A methionine on a helix, with a glutamine and a glutamate nearby, is the landmark of this site on the DUF1659 domain-containing protein from Weissella muntiaci. The binder is an antibody Fv. Every structure and outcome here is a computed view of the interface, and none is a laboratory measurement.

Target: MKIKLTQKQFDVIEAAKKTKVQKTLKNGKHEYVDATQLEAQRALAKFYINNRFGSEILLSEVMAVYEGRAVAEIMEEG

Starting Fv: VH: QVQLVQSGAEVKKPGASVKVSCKASGYTSTKYSIHWVRQAPGQGLEWIGKIAFGSGKTHFNQKFEDRATLTVDRSTSTVYMELSSLRSEDTAVYYCAKLLDNPSDYWGQGTTVTVSS VL: DIQMTQSPSSLSASVGDRVTITCRTSGNTYIFLAWYQQKPGKAPKLLIYNAEDLADAVPSRFSGSGSGTDYTLTISSLQPEDFATYYCQHIFTIPETFGGGTKVEIK

H: and L: mark the antibody's heavy and light chains, each numbered sequentially, and unprefixed residues belong to the target. At the start, the light chain covers Met63 and the neighbouring helical surface, while the heavy chain meets the loop residues from Asn51 to Leu58.

The first design makes the replacement L:T93D in CDR-L3, where the threonine hydrogen-bonds to Ser60. In this variant, predicted recognition of the target is improved over the starting Fv. The aspartate keeps the bond and also packs against Ser60, perhaps because a carboxylate is a good acceptor for a serine hydroxyl. This becomes the running best.

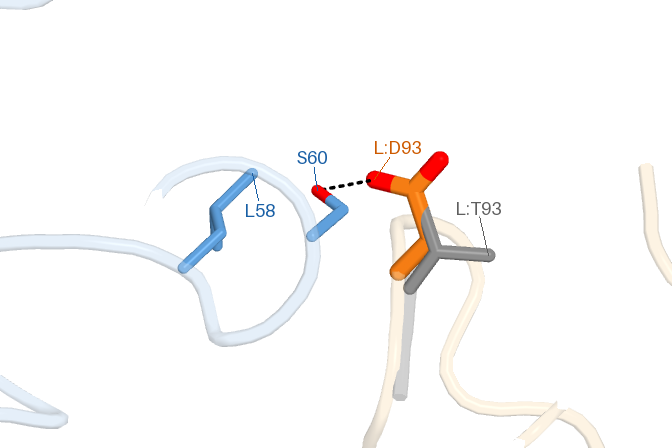
L:T93D beside Leu58 and Ser60, with the old side chain gray, the new one orange and target residues blue. Only one of the repeated predictions is pictured each time, with dashes for its possible hydrogen bonds; a bond that most other predictions lack is treated as absent in the text.

The next design combines L:Y30T, L:E52M and L:I91M. L:Tyr30 lies against Gln41, Met63 and Glu67 and hydrogen-bonds to Glu67, L:Glu52 forms a salt bridge with Arg42, and L:Ile91 rests on Leu59. If these replacements were made, binding would probably be severely compromised. The threonine reaches only Gln41, L:Met52 meets Arg42 without a charge, and L:Met91 grazes Leu59. Any of these losses could contribute, and the design is dropped.

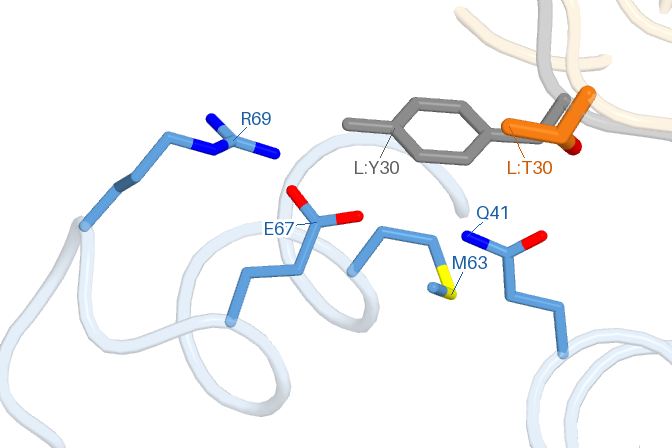
L:Y30T with Gln41, Met63, Glu67 and Arg69.

H:K57T, L:I31V and L:D53I alter a lysine bonded to the Glu56 backbone, an isoleucine against Gln41 and Arg42, and an aspartate just brushing Lys46. Their predicted effect on binding, judged against the running best, is about neutral. The threonine packs against Glu56, the valine keeps both partners, and L:Ile53 stays peripheral. Little changes at the interface, and none is kept.

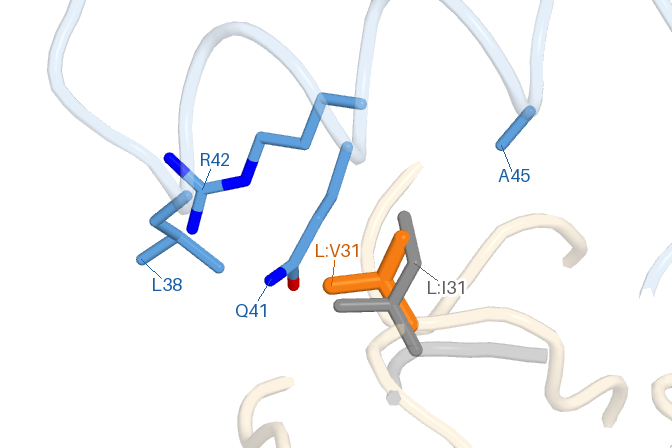
L:I31V with Leu38, Gln41, Arg42 and Ala45.

H:A52E, H:D101E, L:Y30H and L:E52D come together. H:Ala52 sits against Ser55, H:Asp101 pairs with the target's Arg52, L:Tyr30 spans its three partners, and L:Glu52 pairs with Arg42. Set against the running best, the variant is predicted to bind far more weakly. L:Asp52 preserves its salt bridge, but H:Glu101 loses its own, the histidine retains only Met63, and H:Glu52 brings negative charge close to Glu56. With several plausible causes for the loss, all four are discarded.

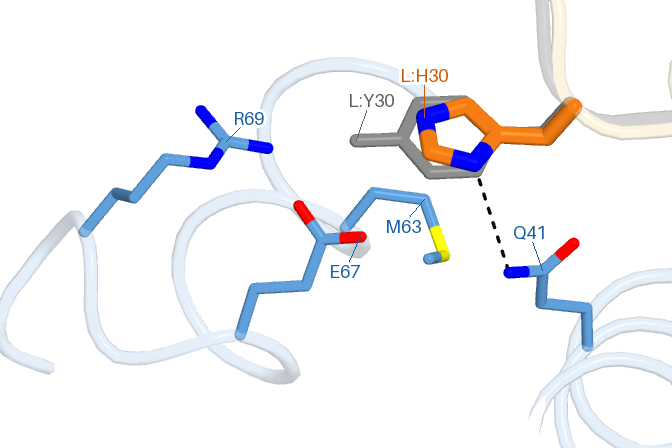
L:Y30H with Gln41, Met63, Glu67 and Arg69.

L:F32V replaces a CDR-L1 ring that lies across Ala45, Leu59 and Met63. Against the target, this form is predicted to perform worse than the running best. Valine keeps Ala45 and Leu59 and adds Ile49, but loses Met63, while neighbouring L:Tyr30 no longer packs against Glu67. The ring probably both fills this hydrophobic patch and supports the loop, so it stays.

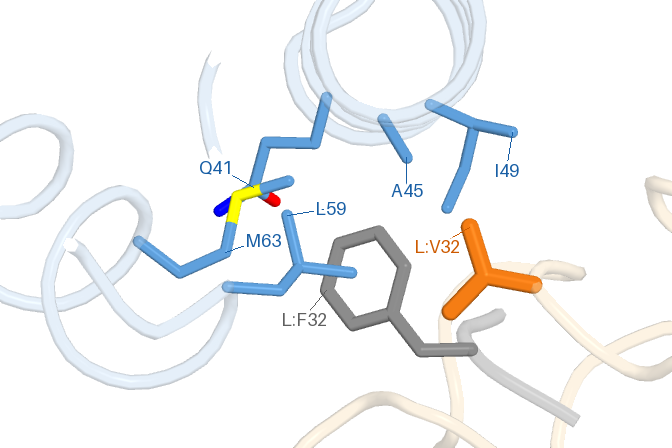
L:F32V with Gln41, Ala45, Ile49, Leu59 and Met63.

Another design joins H:N102W, L:Y30D, L:F92Y and L:I94P. Beforehand, H:Asn102 skims Ile49 and Asn50, L:Tyr30 bonds to Glu67, L:Phe92 covers Leu59, Ser60 and Met63, and L:Ile94 touches Leu58. In this variant, modelled recognition is far poorer than in the running best. The tryptophan packs against Ile49 and the proline holds Leu58, but L:Tyr92 gives up Leu59, and L:Asp30 bonds to Gln41 while leaving Met63 and Glu67. Position 30 is a suspect, though not isolated, and the set is rejected.

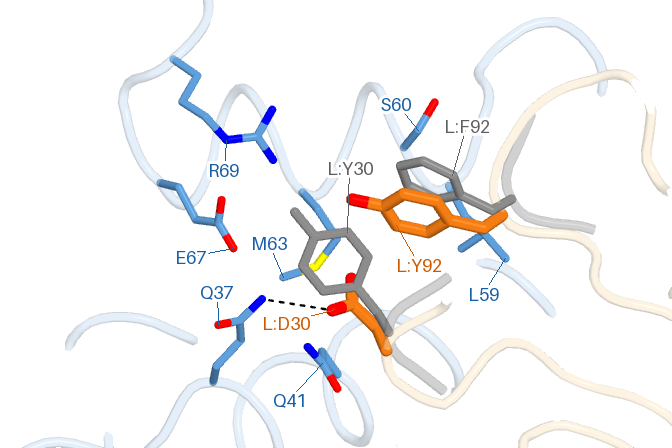
L:F92Y and L:Y30D with Gln41, Leu59, Ser60, Met63 and Glu67.

H:K31D, L:I31V, L:E52R and L:E96Y follow. H:Lys31 lies against the target's Arg52, L:Ile31 against Gln41 and Arg42, and L:Glu52 pairs with Arg42, while L:Glu96 has no steady partner. If these were made, binding would probably be improved. H:Asp31 hydrogen-bonds to Asn51 and Ser55, the valine keeps its contacts, and L:Tyr96 grazes Tyr48 and Leu58. L:Arg52 puts like charge beside Arg42, so that salt bridge appears dispensable here. The aspartate's bonds may explain the gain, but credit belongs to the group, and all four enter the running best.

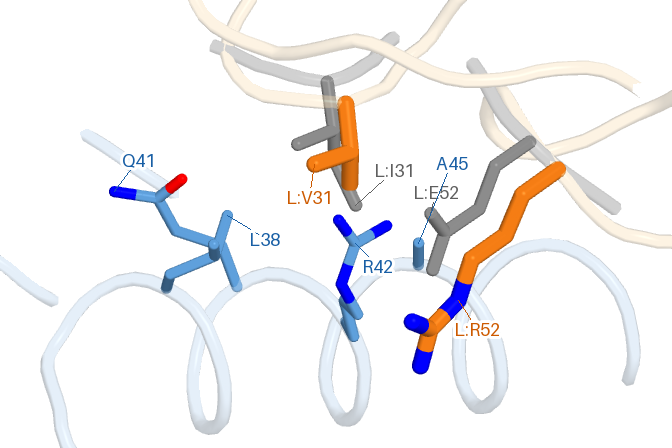
L:I31V and L:E52R with Leu38, Gln41, Arg42 and Ala45.

H:S33Y, H:A52V, H:L100F and L:Y30L are tried together. H:Ser33 bonds to the Ser55 backbone, H:Ala52 lightly meets Ser55 and Glu56, H:Leu100 skims Ile49, and L:Tyr30 holds Gln41, Met63 and Glu67. The computed effect on binding is a large reduction. The complex cannot be modelled with confidence, so no new contacts can be read. Crowding by three larger heavy-chain residues and loss of the tyrosine are both possible causes. Nothing carries forward.

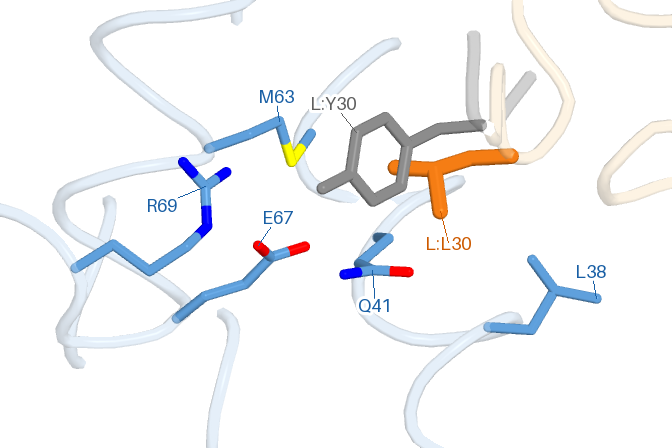
L:Y30L with Leu38, Gln41, Met63, Glu67 and Arg69.

H:K50D reverses the charge of a CDR-H2 lysine in only faint contact with Tyr48, Ser55 and Leu58. Compared with the running best, the variant is expected to bind more weakly. The aspartate has no steady partner, but such slight lost contacts hardly explain the result. An effect on local charge or loop shape is possible, and the lysine remains.

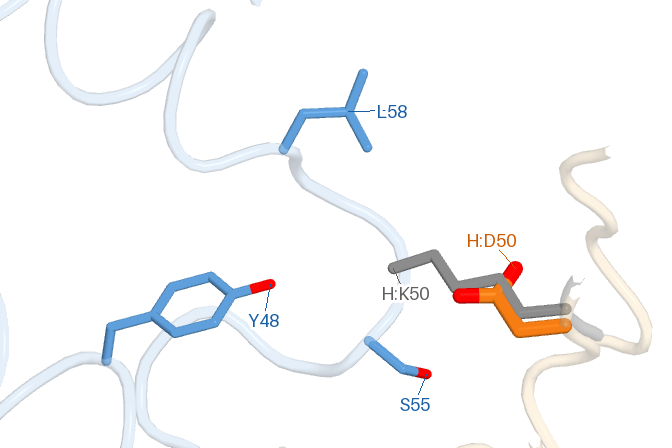
H:K50D with Tyr48, Ser55 and Leu58.

L:I91L exchanges an isoleucine resting on Tyr48 and Leu59 for its isomer. This form is predicted to perform about on a par with the running best. Leucine only brushes Leu59, which suggests that close aliphatic packing here adds little. The isoleucine is retained.

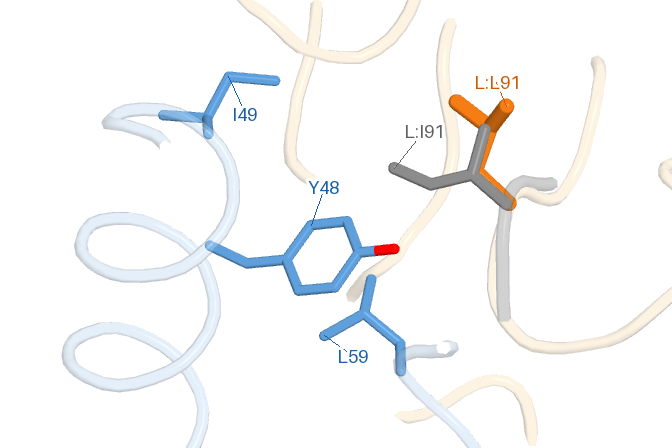
L:I91L with Tyr48, Ile49 and Leu59.

H:S55G, H:H59Y, H:L100V and L:Y96N affect a serine bonded to Glu56, a histidine against Leu58, a leucine skimming Ile49, and a tyrosine grazing Tyr48 and Leu58. Predicted recognition in this variant is roughly equal to that of the running best. H:Tyr59 keeps Leu58 and bonds to the Glu56 backbone, and the valine packs against Ile49. However, the glycine loses the serine's bond, L:Asn96 has no steady partner, and H:Asp31 loses a bond to Asn51. Gains and losses may cancel, and the running best stands.

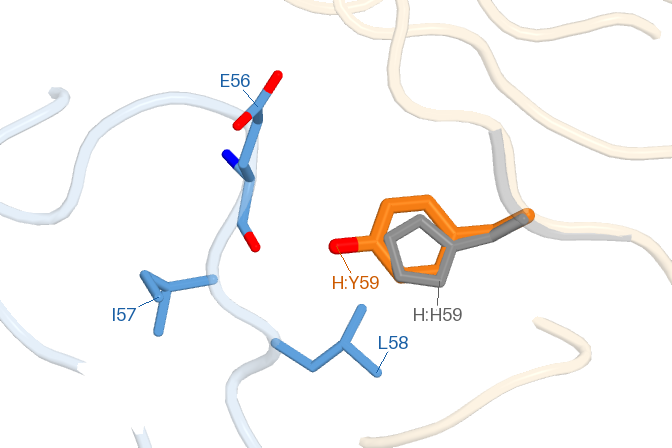
H:H59Y with Glu56, Ile57 and Leu58.

L:Y30N, L:Y49E and L:R52D replace the tyrosine over Met63, a framework tyrosine against Ile49, and the arginine beside Arg42. If they were made, binding would probably be badly compromised. The asparagine bonds only to Gln41, L:Glu49 sets a charge against nonpolar Ile49, and L:Asp52 fails to engage Arg42. Light-chain packing against Ala45 and Leu59 also thins. Losing two rings may loosen this whole face, and the design is set aside.

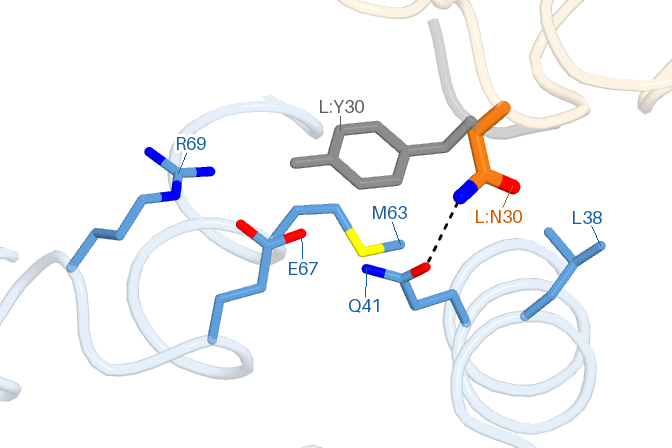
L:Y30N with Leu38, Gln41, Met63, Glu67 and Arg69.

H:N102S, L:I91Y and L:F92L change an asparagine now against Ile49, the isoleucine on Tyr48 and Leu59, and the phenylalanine over Leu59, Ser60 and Met63. The predicted effect on binding, judged against the running best, is an improvement. H:Ser102 makes a backbone-to-backbone hydrogen bond with Ile49, and L:Tyr91 keeps both partners. L:Leu92 loses Met63 but preserves its backbone bond to Ser60. The new bond or the larger ring at position 91 could be responsible, and all three join the running best.

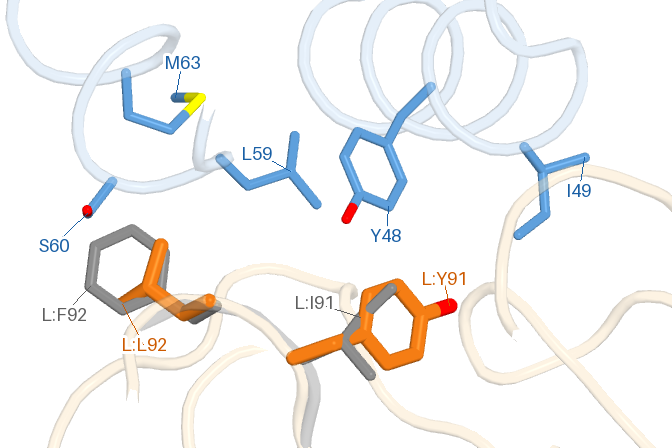
L:F92L and L:I91Y with Tyr48, Ile49, Leu59, Ser60 and Met63.

L:F32I revisits the ring across Ala45, Leu59 and Met63. Relative to the running best, this variant is predicted to bind more weakly. Like valine, isoleucine misses Met63, and L:Tyr91 and L:Leu92 also lose Leu59. Hydrophobicity alone seems insufficient without the ring's reach, so phenylalanine is kept.

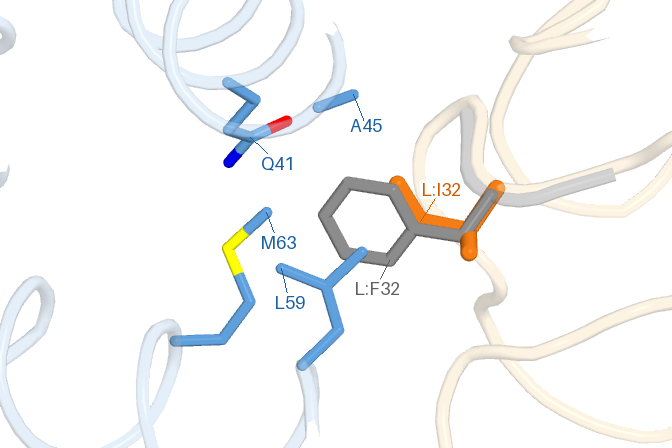
L:F32I with Gln41, Ala45, Leu59 and Met63.

H:K57R replaces a lysine lying against Glu56. Against the target, this form is expected to perform much like the running best. Arginine packs there too without forming a salt bridge, consistent with a tolerant position. It is not adopted.

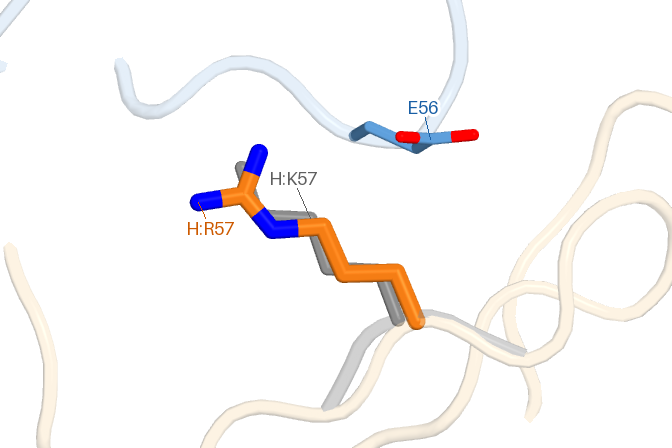
H:K57R with Glu56.

L:L92Y replaces the leucine that touches Leu59 and Ser60 and bonds to the Ser60 backbone. In this variant, modelled recognition is about equal to that of the running best. Tyrosine keeps those contacts and adds Met63, to no clear benefit. The shared backbone bond may matter more than the side chain, and leucine stays.

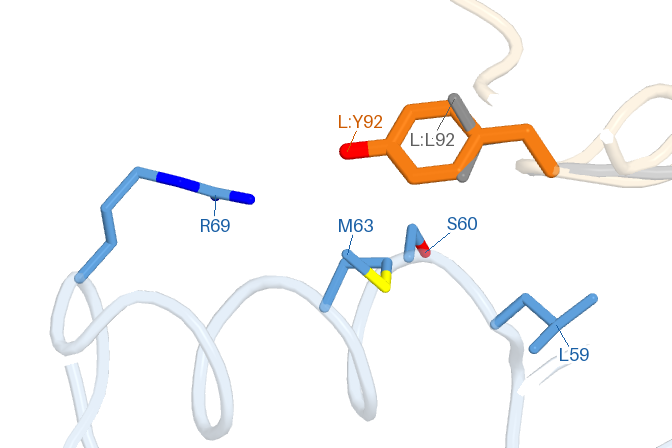
L:L92Y with Leu59, Ser60, Met63 and Arg69.

The best design overall carries H:K31D, H:N102S, L:I31V, L:E52R, L:I91Y, L:F92L, L:T93D and L:E96Y. It is predicted to bind far better than the starting Fv, with a confidently modelled interface.

Final Fv: VH: QVQLVQSGAEVKKPGASVKVSCKASGYTSTDYSIHWVRQAPGQGLEWIGKIAFGSGKTHFNQKFEDRATLTVDRSTSTVYMELSSLRSEDTAVYYCAKLLDSPSDYWGQGTTVTVSS VL: DIQMTQSPSSLSASVGDRVTITCRTSGNTYVFLAWYQQKPGKAPKLLIYNARDLADAVPSRFSGSGSGTDYTLTISSLQPEDFATYYCQHYLDIPYTFGGGTKVEIK

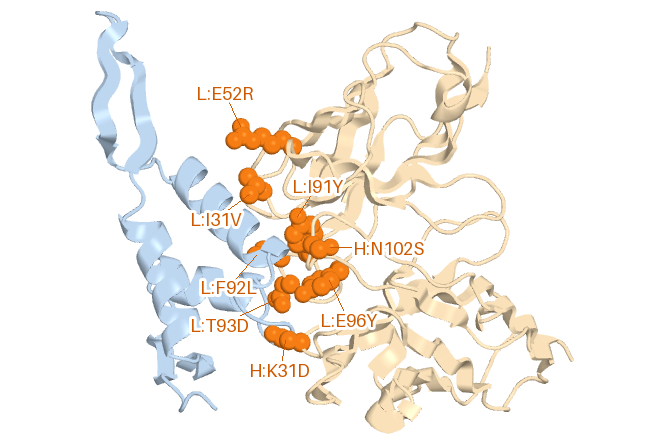
The whole final complex, with the target pale blue, the binder pale orange and side chains that differ from the start as orange spheres.

The predictions favor two aromatic residues at Met63. L:Phe32 spans Ala45, Leu59 and Met63, and both smaller branched substitutes fare worse. L:Tyr30 joins Gln41, Met63 and Glu67, and every design lacking it fares far worse, although each also carries other replacements. At Ser60, the predictions favor aspartate at L:93 beside a backbone bond from L:92, where leucine and tyrosine serve about equally.

With less certainty, because they arrive in groups, they favor aspartate at H:31 for Asn51 and Ser55, serine at H:102 for the Ile49 backbone, and tyrosine at L:91 for Tyr48 and Leu59. H:57 accepts either basic residue, and a salt bridge to Arg42 appears optional. The changes to avoid are removing either CDR-L1 ring, putting an acid at H:50 and, more tentatively, adding bulk or negative charge at H:52 beside Ser55 and Glu56.